# Nanobody variants against a Streptomyces acyl carrier protein

The site on this Streptomyces polyketide biosynthesis acyl carrier protein poses a mixed chemical problem. Its largely helical surface sets glutamates beside threonines and exposed hydrophobic side chains, so a binder has to cover nonpolar groups while accommodating carboxylates that are costly to take out of water.

Target sequence: MDETTAFEAVRSSTLEVLPGLDPAAVTLDGSLSDLGANSIDRTEITTLAMERLDITVPVTEFHAVRNIASLVELLRKYG

Starting nanobody (VHH, 121 residues): QLQLVETGGGLVKPGGSLRLSCVVSGFSLGMYWMAWVRQAPGKELEWVSSILNIISMIYYEDSVKGRFTISTDNAKNTLYLQMSSLKPEDTAVYYCARARFRNRKLIITHWGQGTQVTVSS

Co-folded model of the target and the binder:
């Protein structure tokens, strides 16, 4: 899948889990933790994005995720 | 074709042990809140234990703490509940569940069929 499709799944999932964020605050070079997502929130955002993209990613793949860009690239690898 | 299938229930004497298993398919169980919930006859549903494996978070209801152990085997996509020091009040149908954390609460989104645990003399 292309980057825009995966990014929009992450952005829409972020805005659902963290209501009240400015949509423009969600950027590829940013991080979910800087937006106020704790570890539970980040897991919920990630699983919601995977469901929206209809993909399954093994839990072991997530050790390398550091920011929104690396999350998006991981999702693209499986989509 | 999301499925959760419980096994391991049965009849056991007070003080005994059972291990419940829940094999899941259609998702990677370590990425989701997984839970054991139970319902005794005529009672409301009770949360027993929950786990979010990817961040190593585990919760137990106070009445089972120290007696029950929740765990996962990600390679087998299986959730476990090791129950020991069982009491008659643990008698219930036990459900494996997948949950989502929303508004600071766990909400069950998917259920297994349940497995009966009966603790009786």
């Amino acid at each position: 899948m292309d980057e825009t499709t995966a990014f929009e799944a992450v952005r829409s999932s972020t805005l659902e889990v963290l209501p009240g964020l400015d949509p423009a605050a969600v950027t590829l070079d940013g991080s979910l933790s800087d937006l106020g997502a704790n570890s539970i929130d980040r897991t919920e955002i990630t699983t919601l994005a995977m469901e929206r993209l209809d993909i399954t990613v093994p839990v072991t793949e997530f050790h390398a995720v550091r920011n929104i860009a690396s999350l998006v690239e991981l999702l693209r690898k499986y989509g | 074709q999301l499925q959760l299938v419980e096994t391991g229930g049965g009849l056991v004497k007070p003080g005994g042990s059972l291990r419940l298993s829940c094999v899941v398919s259609g998702f990677s169980l370590g990425m989701y809140w997984m839970a054991w919930v139970r319902q005794a006859p005529g009672k409301e549903l009770e949360w027993v234990s929950s786990i979010l494996n990817i961040i190593s978070m585990i919760y137990y209801e106070d009445s089972v703490k120290g007696r029950f152990t929740i765990s996962t085997d990600n390679a087998k996509n299986t959730l476990y509940l090791q129950m020991s020091s069982l009491k008659p009040e643990d008698t219930a149908v036990y459900y494996c569940a997948r949950a989502r954390f929303r508004n600071r609460k766990l909400i069950i989104t998917h259920w297994g069929q349940g497995t009966q645990v009966t603790v009786s003399s």

The structures and binding effects here are all predictions, and experiments might show otherwise. Numbering runs sequentially along each chain and follows no antibody scheme. Each mutation is made in the current lead, initially the starting nanobody, and judged against it.

1. Asn53Gln lengthens a binder CDR2 residue that has no consistent contact with the target. The predicted effect on binding is an improvement, and this design becomes the current lead. Gln53 only grazes target Val59, while in CDR3 binder Arg102 gains a salt bridge to target Glu44. The benefit may be indirect, since so light a touch hardly explains it.

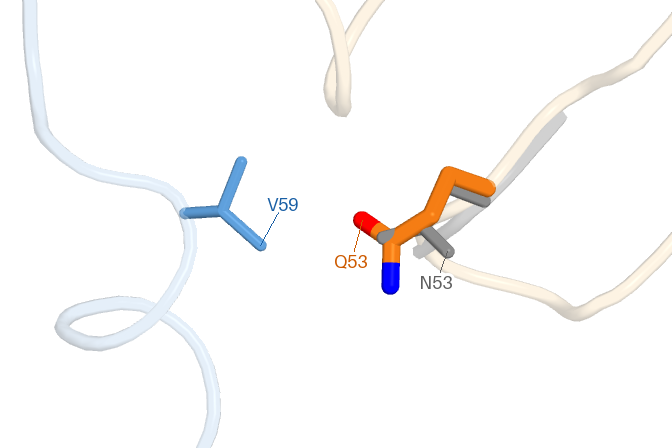
Asn53Gln beside target Val59, with the old side chain in gray, the new one in orange and target residues in blue. Here and below, any dashes link polar atoms that lie close in one sampled model; the text goes by what most predictions agree on, which may be fewer bonds.

2. Tyr32Lys replaces a CDR1 ring that rests on target Thr47 and hydrogen-bonds to target Glu51. The modelled grip loosens sharply, and the lead stands. No reliable pose emerges, so there are no new contacts to read. Lysine could in principle pair with the glutamate, but charge apparently cannot replace the ring's packing.

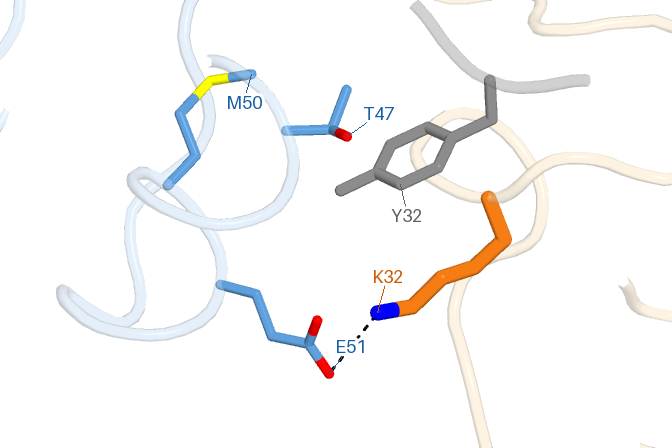
Tyr32Lys with target Thr47, Met50 and Glu51.

3. Tyr32Phe removes only the hydroxyl from the tyrosine that meets target Thr47 and Glu51. Predicted affinity declines, and tyrosine stays. Phe32 still lies against Thr47 but cannot hydrogen-bond to Glu51, which suggests that the hydroxyl makes its own contribution in this lead.

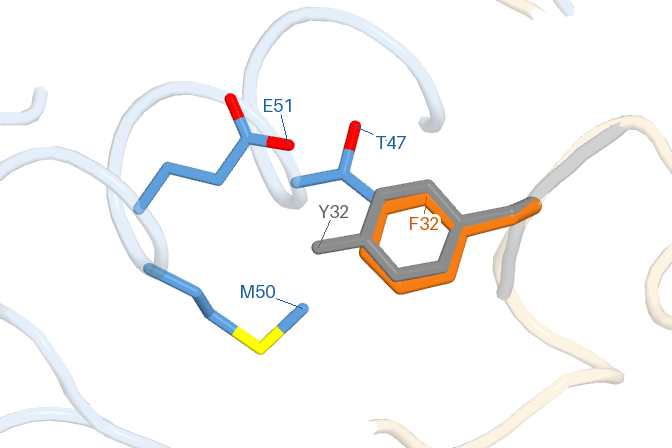
Tyr32Phe with target Thr47, Met50 and Glu51.

4. Met31Ser shortens the CDR1 side chain that, in the current lead, nestles among target Thr46, Thr47, Met50, Val59 and Phe62. Computed affinity is greatly reduced, and the mutation is dropped. The binder can no longer be placed with confidence. A small polar serine probably leaves this largely nonpolar patch uncovered.

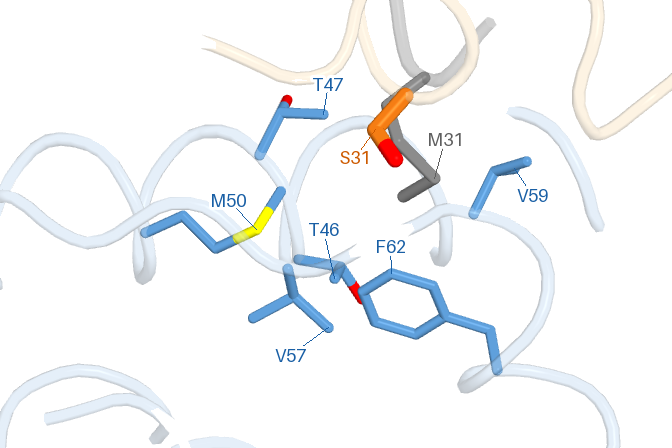
Met31Ser with target Thr46, Thr47, Met50, Val57, Val59 and Phe62.

5. Arg100Tyr exchanges a CDR3 arginine, salt-bridged to target Glu51, for a neutral aromatic residue. This design is predicted to engage the target far less strongly than the current lead and is set aside. Its binding geometry is uncertain, but losing a positive charge beside an acidic helix is a plausible cause.

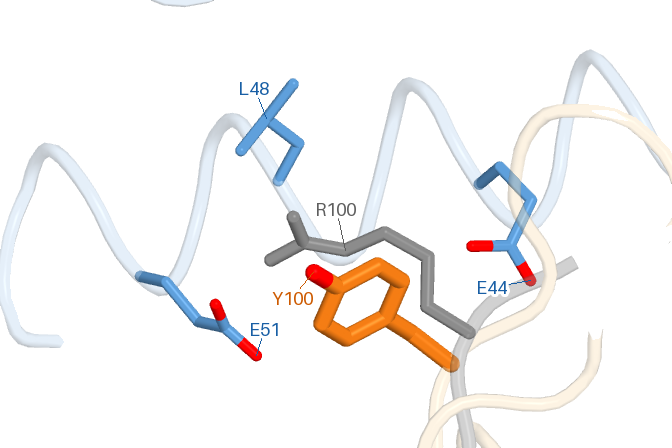
Arg100Tyr with target Glu44, Leu48 and Glu51.

6. Arg98Asn alters the other CDR3 arginine that pairs with target Glu51. The prediction is a severe impairment of binding, so Arg98 stays. The complex has no dependable arrangement, and asparagine presumably lacks both the reach and the charge to serve this carboxylate.

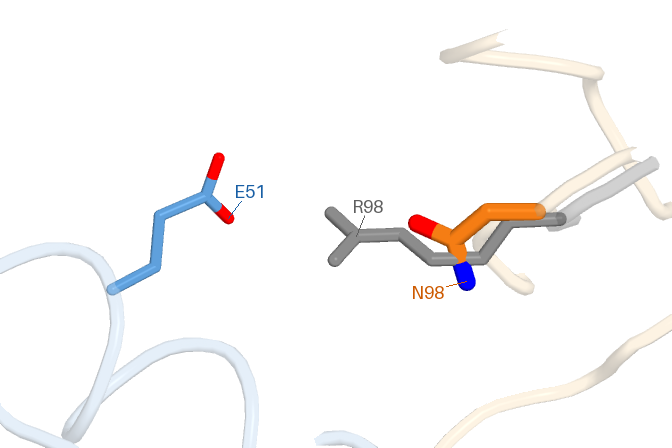
Arg98Asn with target Glu51.

7. Leu52Asn puts an amide in place of the CDR2 leucine that leans on target Thr43. The computed grip becomes much looser, and leucine is kept. No trustworthy pose is found. Because the two side chains are similar in size, polarity is the likely problem: an amide is expensive to bury without hydrogen-bond partners.

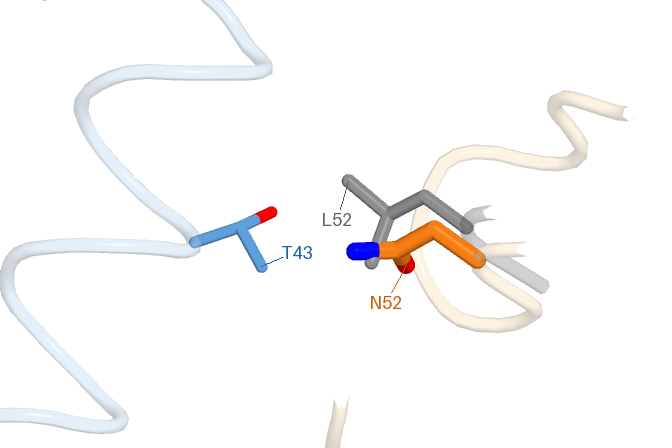
Leu52Asn with target Thr43.

8. Met57Lys introduces a charge where a CDR2 methionine touches target Ile40. Predicted affinity shows no real departure from the current lead, which is retained. Lys57 makes no lasting contact with the target. The methionine's contribution seems dispensable, perhaps because other binder residues, including Ile55 and Phe101, also cover target Ile40.

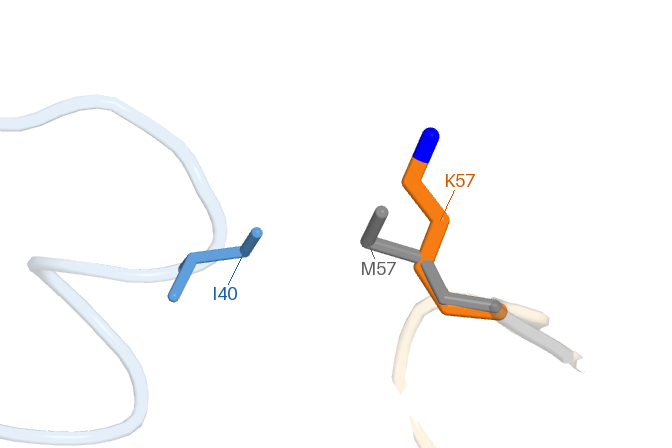
Met57Lys with target Ile40.

9. Tyr32Arg offers a guanidinium group in place of the phenol that contacts target Thr47 and Glu51. Expected affinity falls steeply, and the lead is unchanged. With no credible pose to inspect, the inference is the same as for lysine: a flexible cation is a poor substitute for this ring, even next to a glutamate.

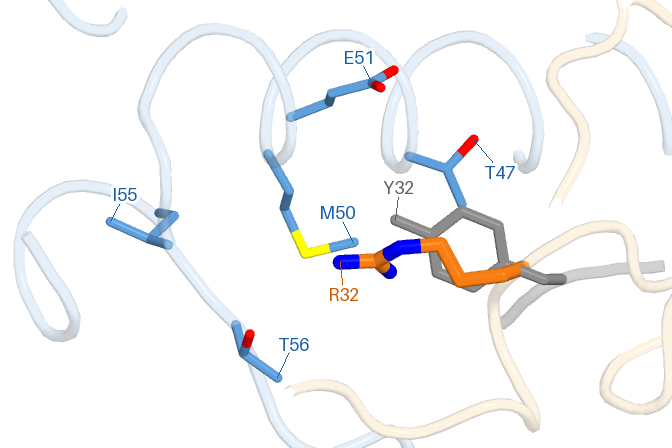
Tyr32Arg with the target's Thr47, Met50, Glu51, Ile55 and Thr56.

10. Tyr32His brings a smaller, more polar ring to the same contact with target Thr47 and Glu51. The design is modelled as binding far more weakly than the current lead and is not kept. Its placement is unresolved. Since phenylalanine costs less, the position seems to depend on a broad nonpolar ring more than on hydrogen-bonding ability.

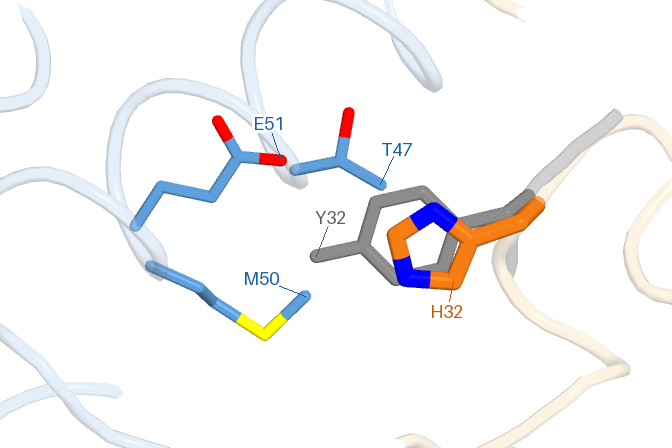
Tyr32His with target Thr47, Met50 and Glu51.

11. Met31Ile substitutes a branched hydrophobe for the methionine lying among target Thr46, Thr47, Met50, Val59 and Phe62. Predicted binding improves, and this design becomes the current lead, carrying Gln53 with it. Ile31 gives up Val59 but keeps the other contacts. Its stiffer side chain may fit more snugly and lose less freedom on binding.

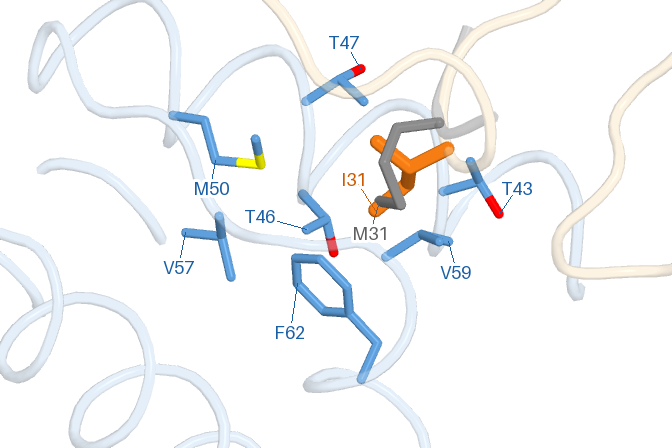
Met31Ile with target Thr43, Thr46, Thr47, Met50, Val57, Val59 and Phe62.

12. Ile31Trp sets a bulky indole where isoleucine meets target Thr46, Thr47, Met50 and Phe62. The predicted grip loosens, so isoleucine remains. Trp31 keeps those contacts, reaches target Val57, Pro58 and Val59, and hydrogen-bonds to the Val57 backbone. Binder Ile54 also picks up target Thr43, and binder Ile55 picks up target Phe62. These additions do not explain the decline, although accommodating the large ring may strain the fit.

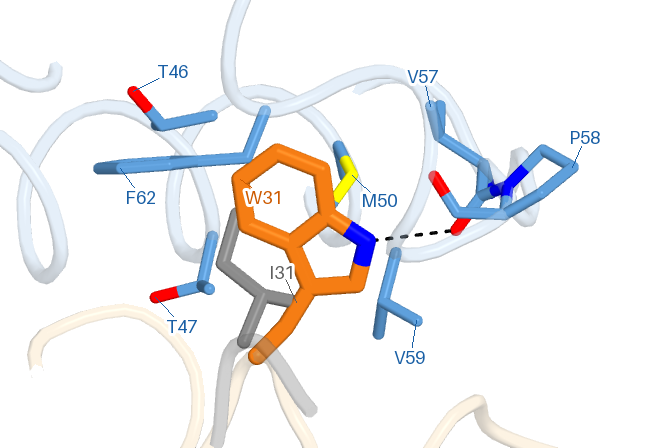
Ile31Trp with target Thr46, Thr47, Met50, Val57, Pro58, Val59 and Phe62.

13. Arg100His shortens the CDR3 side chain that forms a salt bridge with target Glu51. Computed affinity drops below that of the current lead, and arginine is retained. His100 still reaches Glu51, now through a hydrogen bond. A mostly neutral imidazole probably recovers only part of what the charged pair provides.

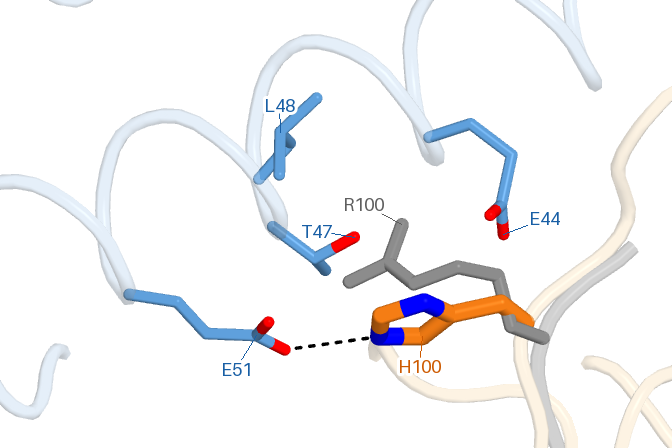
Arg100His with target Glu44, Thr47, Leu48 and Glu51.

14. Ile31Phe places a phenyl ring at the isoleucine's seat on target Thr46, Thr47, Met50 and Phe62. Predicted affinity is much reduced, and the lead holds. Phe31 extends the contact to target Val57, Pro58 and Val59, but the binder's framework Asn74 loses its touch on Val59. As with tryptophan, wider coverage brings no benefit, possibly because a rigid ring shifts the binder's seating.

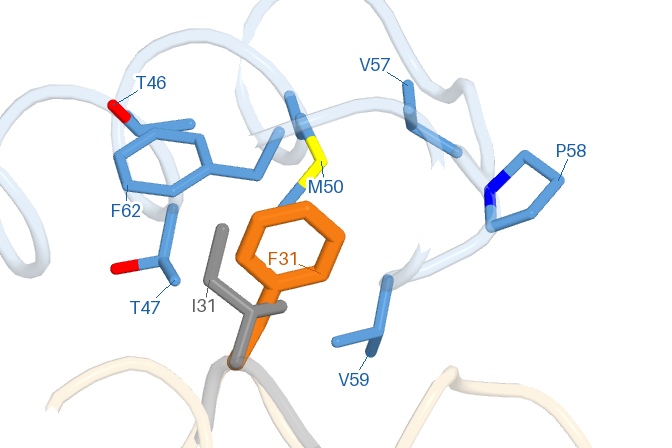
Ile31Phe with target Thr46, Thr47, Met50, Val57, Pro58, Val59 and Phe62.

15. Arg100Gln trades the charged partner of target Glu51 for a neutral amide. The design is expected to hold the target far less strongly than the current lead and is discarded. Gln100 merely brushes target Glu44 and Glu51, and binder Ile31 loses contact with target Thr46. Together with tyrosine and histidine, this points to a need for arginine's charge and reach.

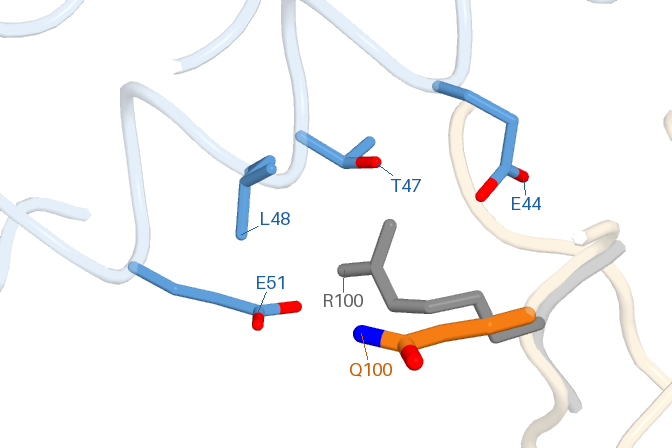
Arg100Gln with target Glu44, Thr47, Leu48 and Glu51.

16. Phe101Lys changes a CDR3 residue that lies across target Ile40 and Glu44 and hydrogen-bonds to Glu44 through its own backbone. For predicted binding this is a wash, and the lead keeps phenylalanine. Lys101 preserves the same contacts. Its methylene groups can apparently stand in for the ring, and the backbone bond needs no particular side chain.

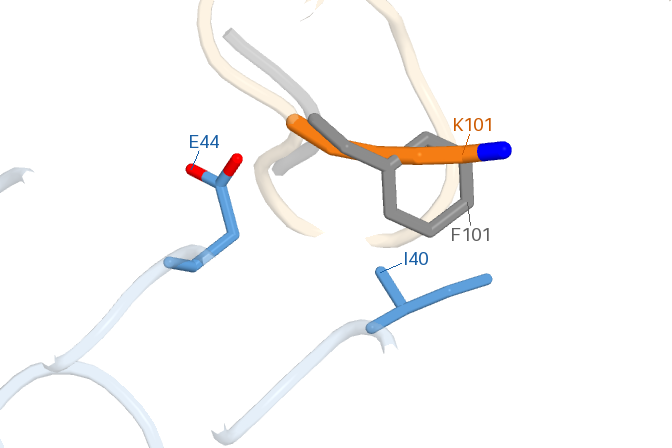
Phe101Lys with target Ile40 and Glu44.

17. Ile55Leu moves the branch point of a binder CDR2 side chain that sits against target Ser39 and Ile40. The modelled grip tightens, and this design becomes the current lead. Leu55 has the same partners, while binder Tyr32 gains packing against target Met50 and binder Arg100 against target Leu48. The altered shape may let the other loops settle closer.

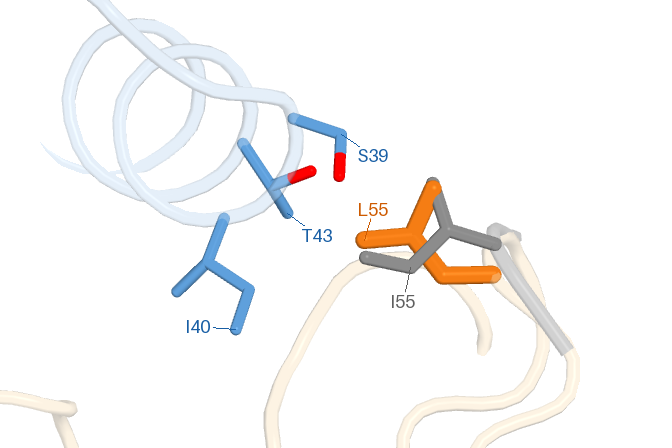
Ile55Leu in the binder, with target Ser39, Ile40 and Thr43.

The best design of the series is Met31Ile+Asn53Gln+Ile55Leu. Its predicted binding is far better than that of the starting nanobody, and its interface is modelled with confidence.

Final sequence: QLQLVETGGGLVKPGGSLRLSCVVSGFSLGIYWMAWVRQAPGKELEWVSSILQILSMIYYEDSVKGRFTISTDNAKNTLYLQMSSLKPEDTAVYYCARARFRNRKLIITHWGQGTQVTVSS

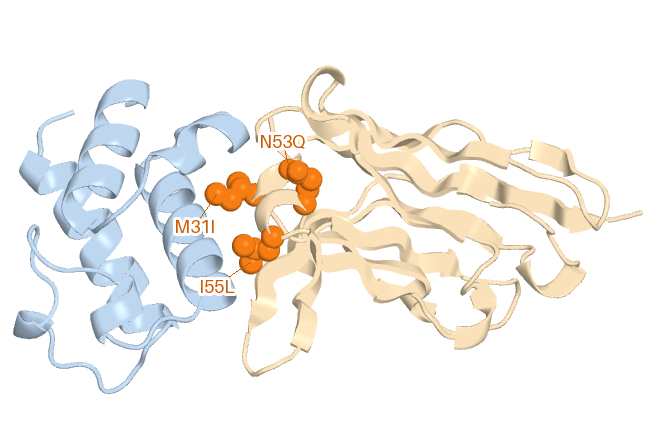
The whole final complex, with the target in pale blue, the binder in pale orange and the side chains that differ from the start as orange spheres.

Against this target, the predictions favor well-fitted hydrophobes beside long, positively charged side chains. In CDR3, binder Arg98 and Arg100 both pair with target Glu51, and every neutral replacement tried lowers predicted affinity. In the final model, Arg100 also pairs with target Glu44, and binder Arg102, which is never varied, pairs with target Glu16.

In CDR1, the predictions prefer isoleucine at position 31 for the patch around target Thr46, Thr47 and Phe62, and tyrosine at 32 against target Thr47 and Met50. The tyrosine's hydrogen bond to Glu51 is absent from the final model, so ring packing looks like its steadier role. In CDR2, they favor leucine at 52 over target Thr43, leucine at 55 over target Ser39 and Ile40, and glutamine at 53, for less clear reasons. Binder positions 57 and 101 each tolerate lysine without gain.

The predictions argue against a small polar residue or a bulky aromatic at binder position 31, a cation or histidine at 32, a polar amide at 52, and loss of charge at 98 or 100. On this surface, a side chain's fit appears to matter more than how much of the target it touches.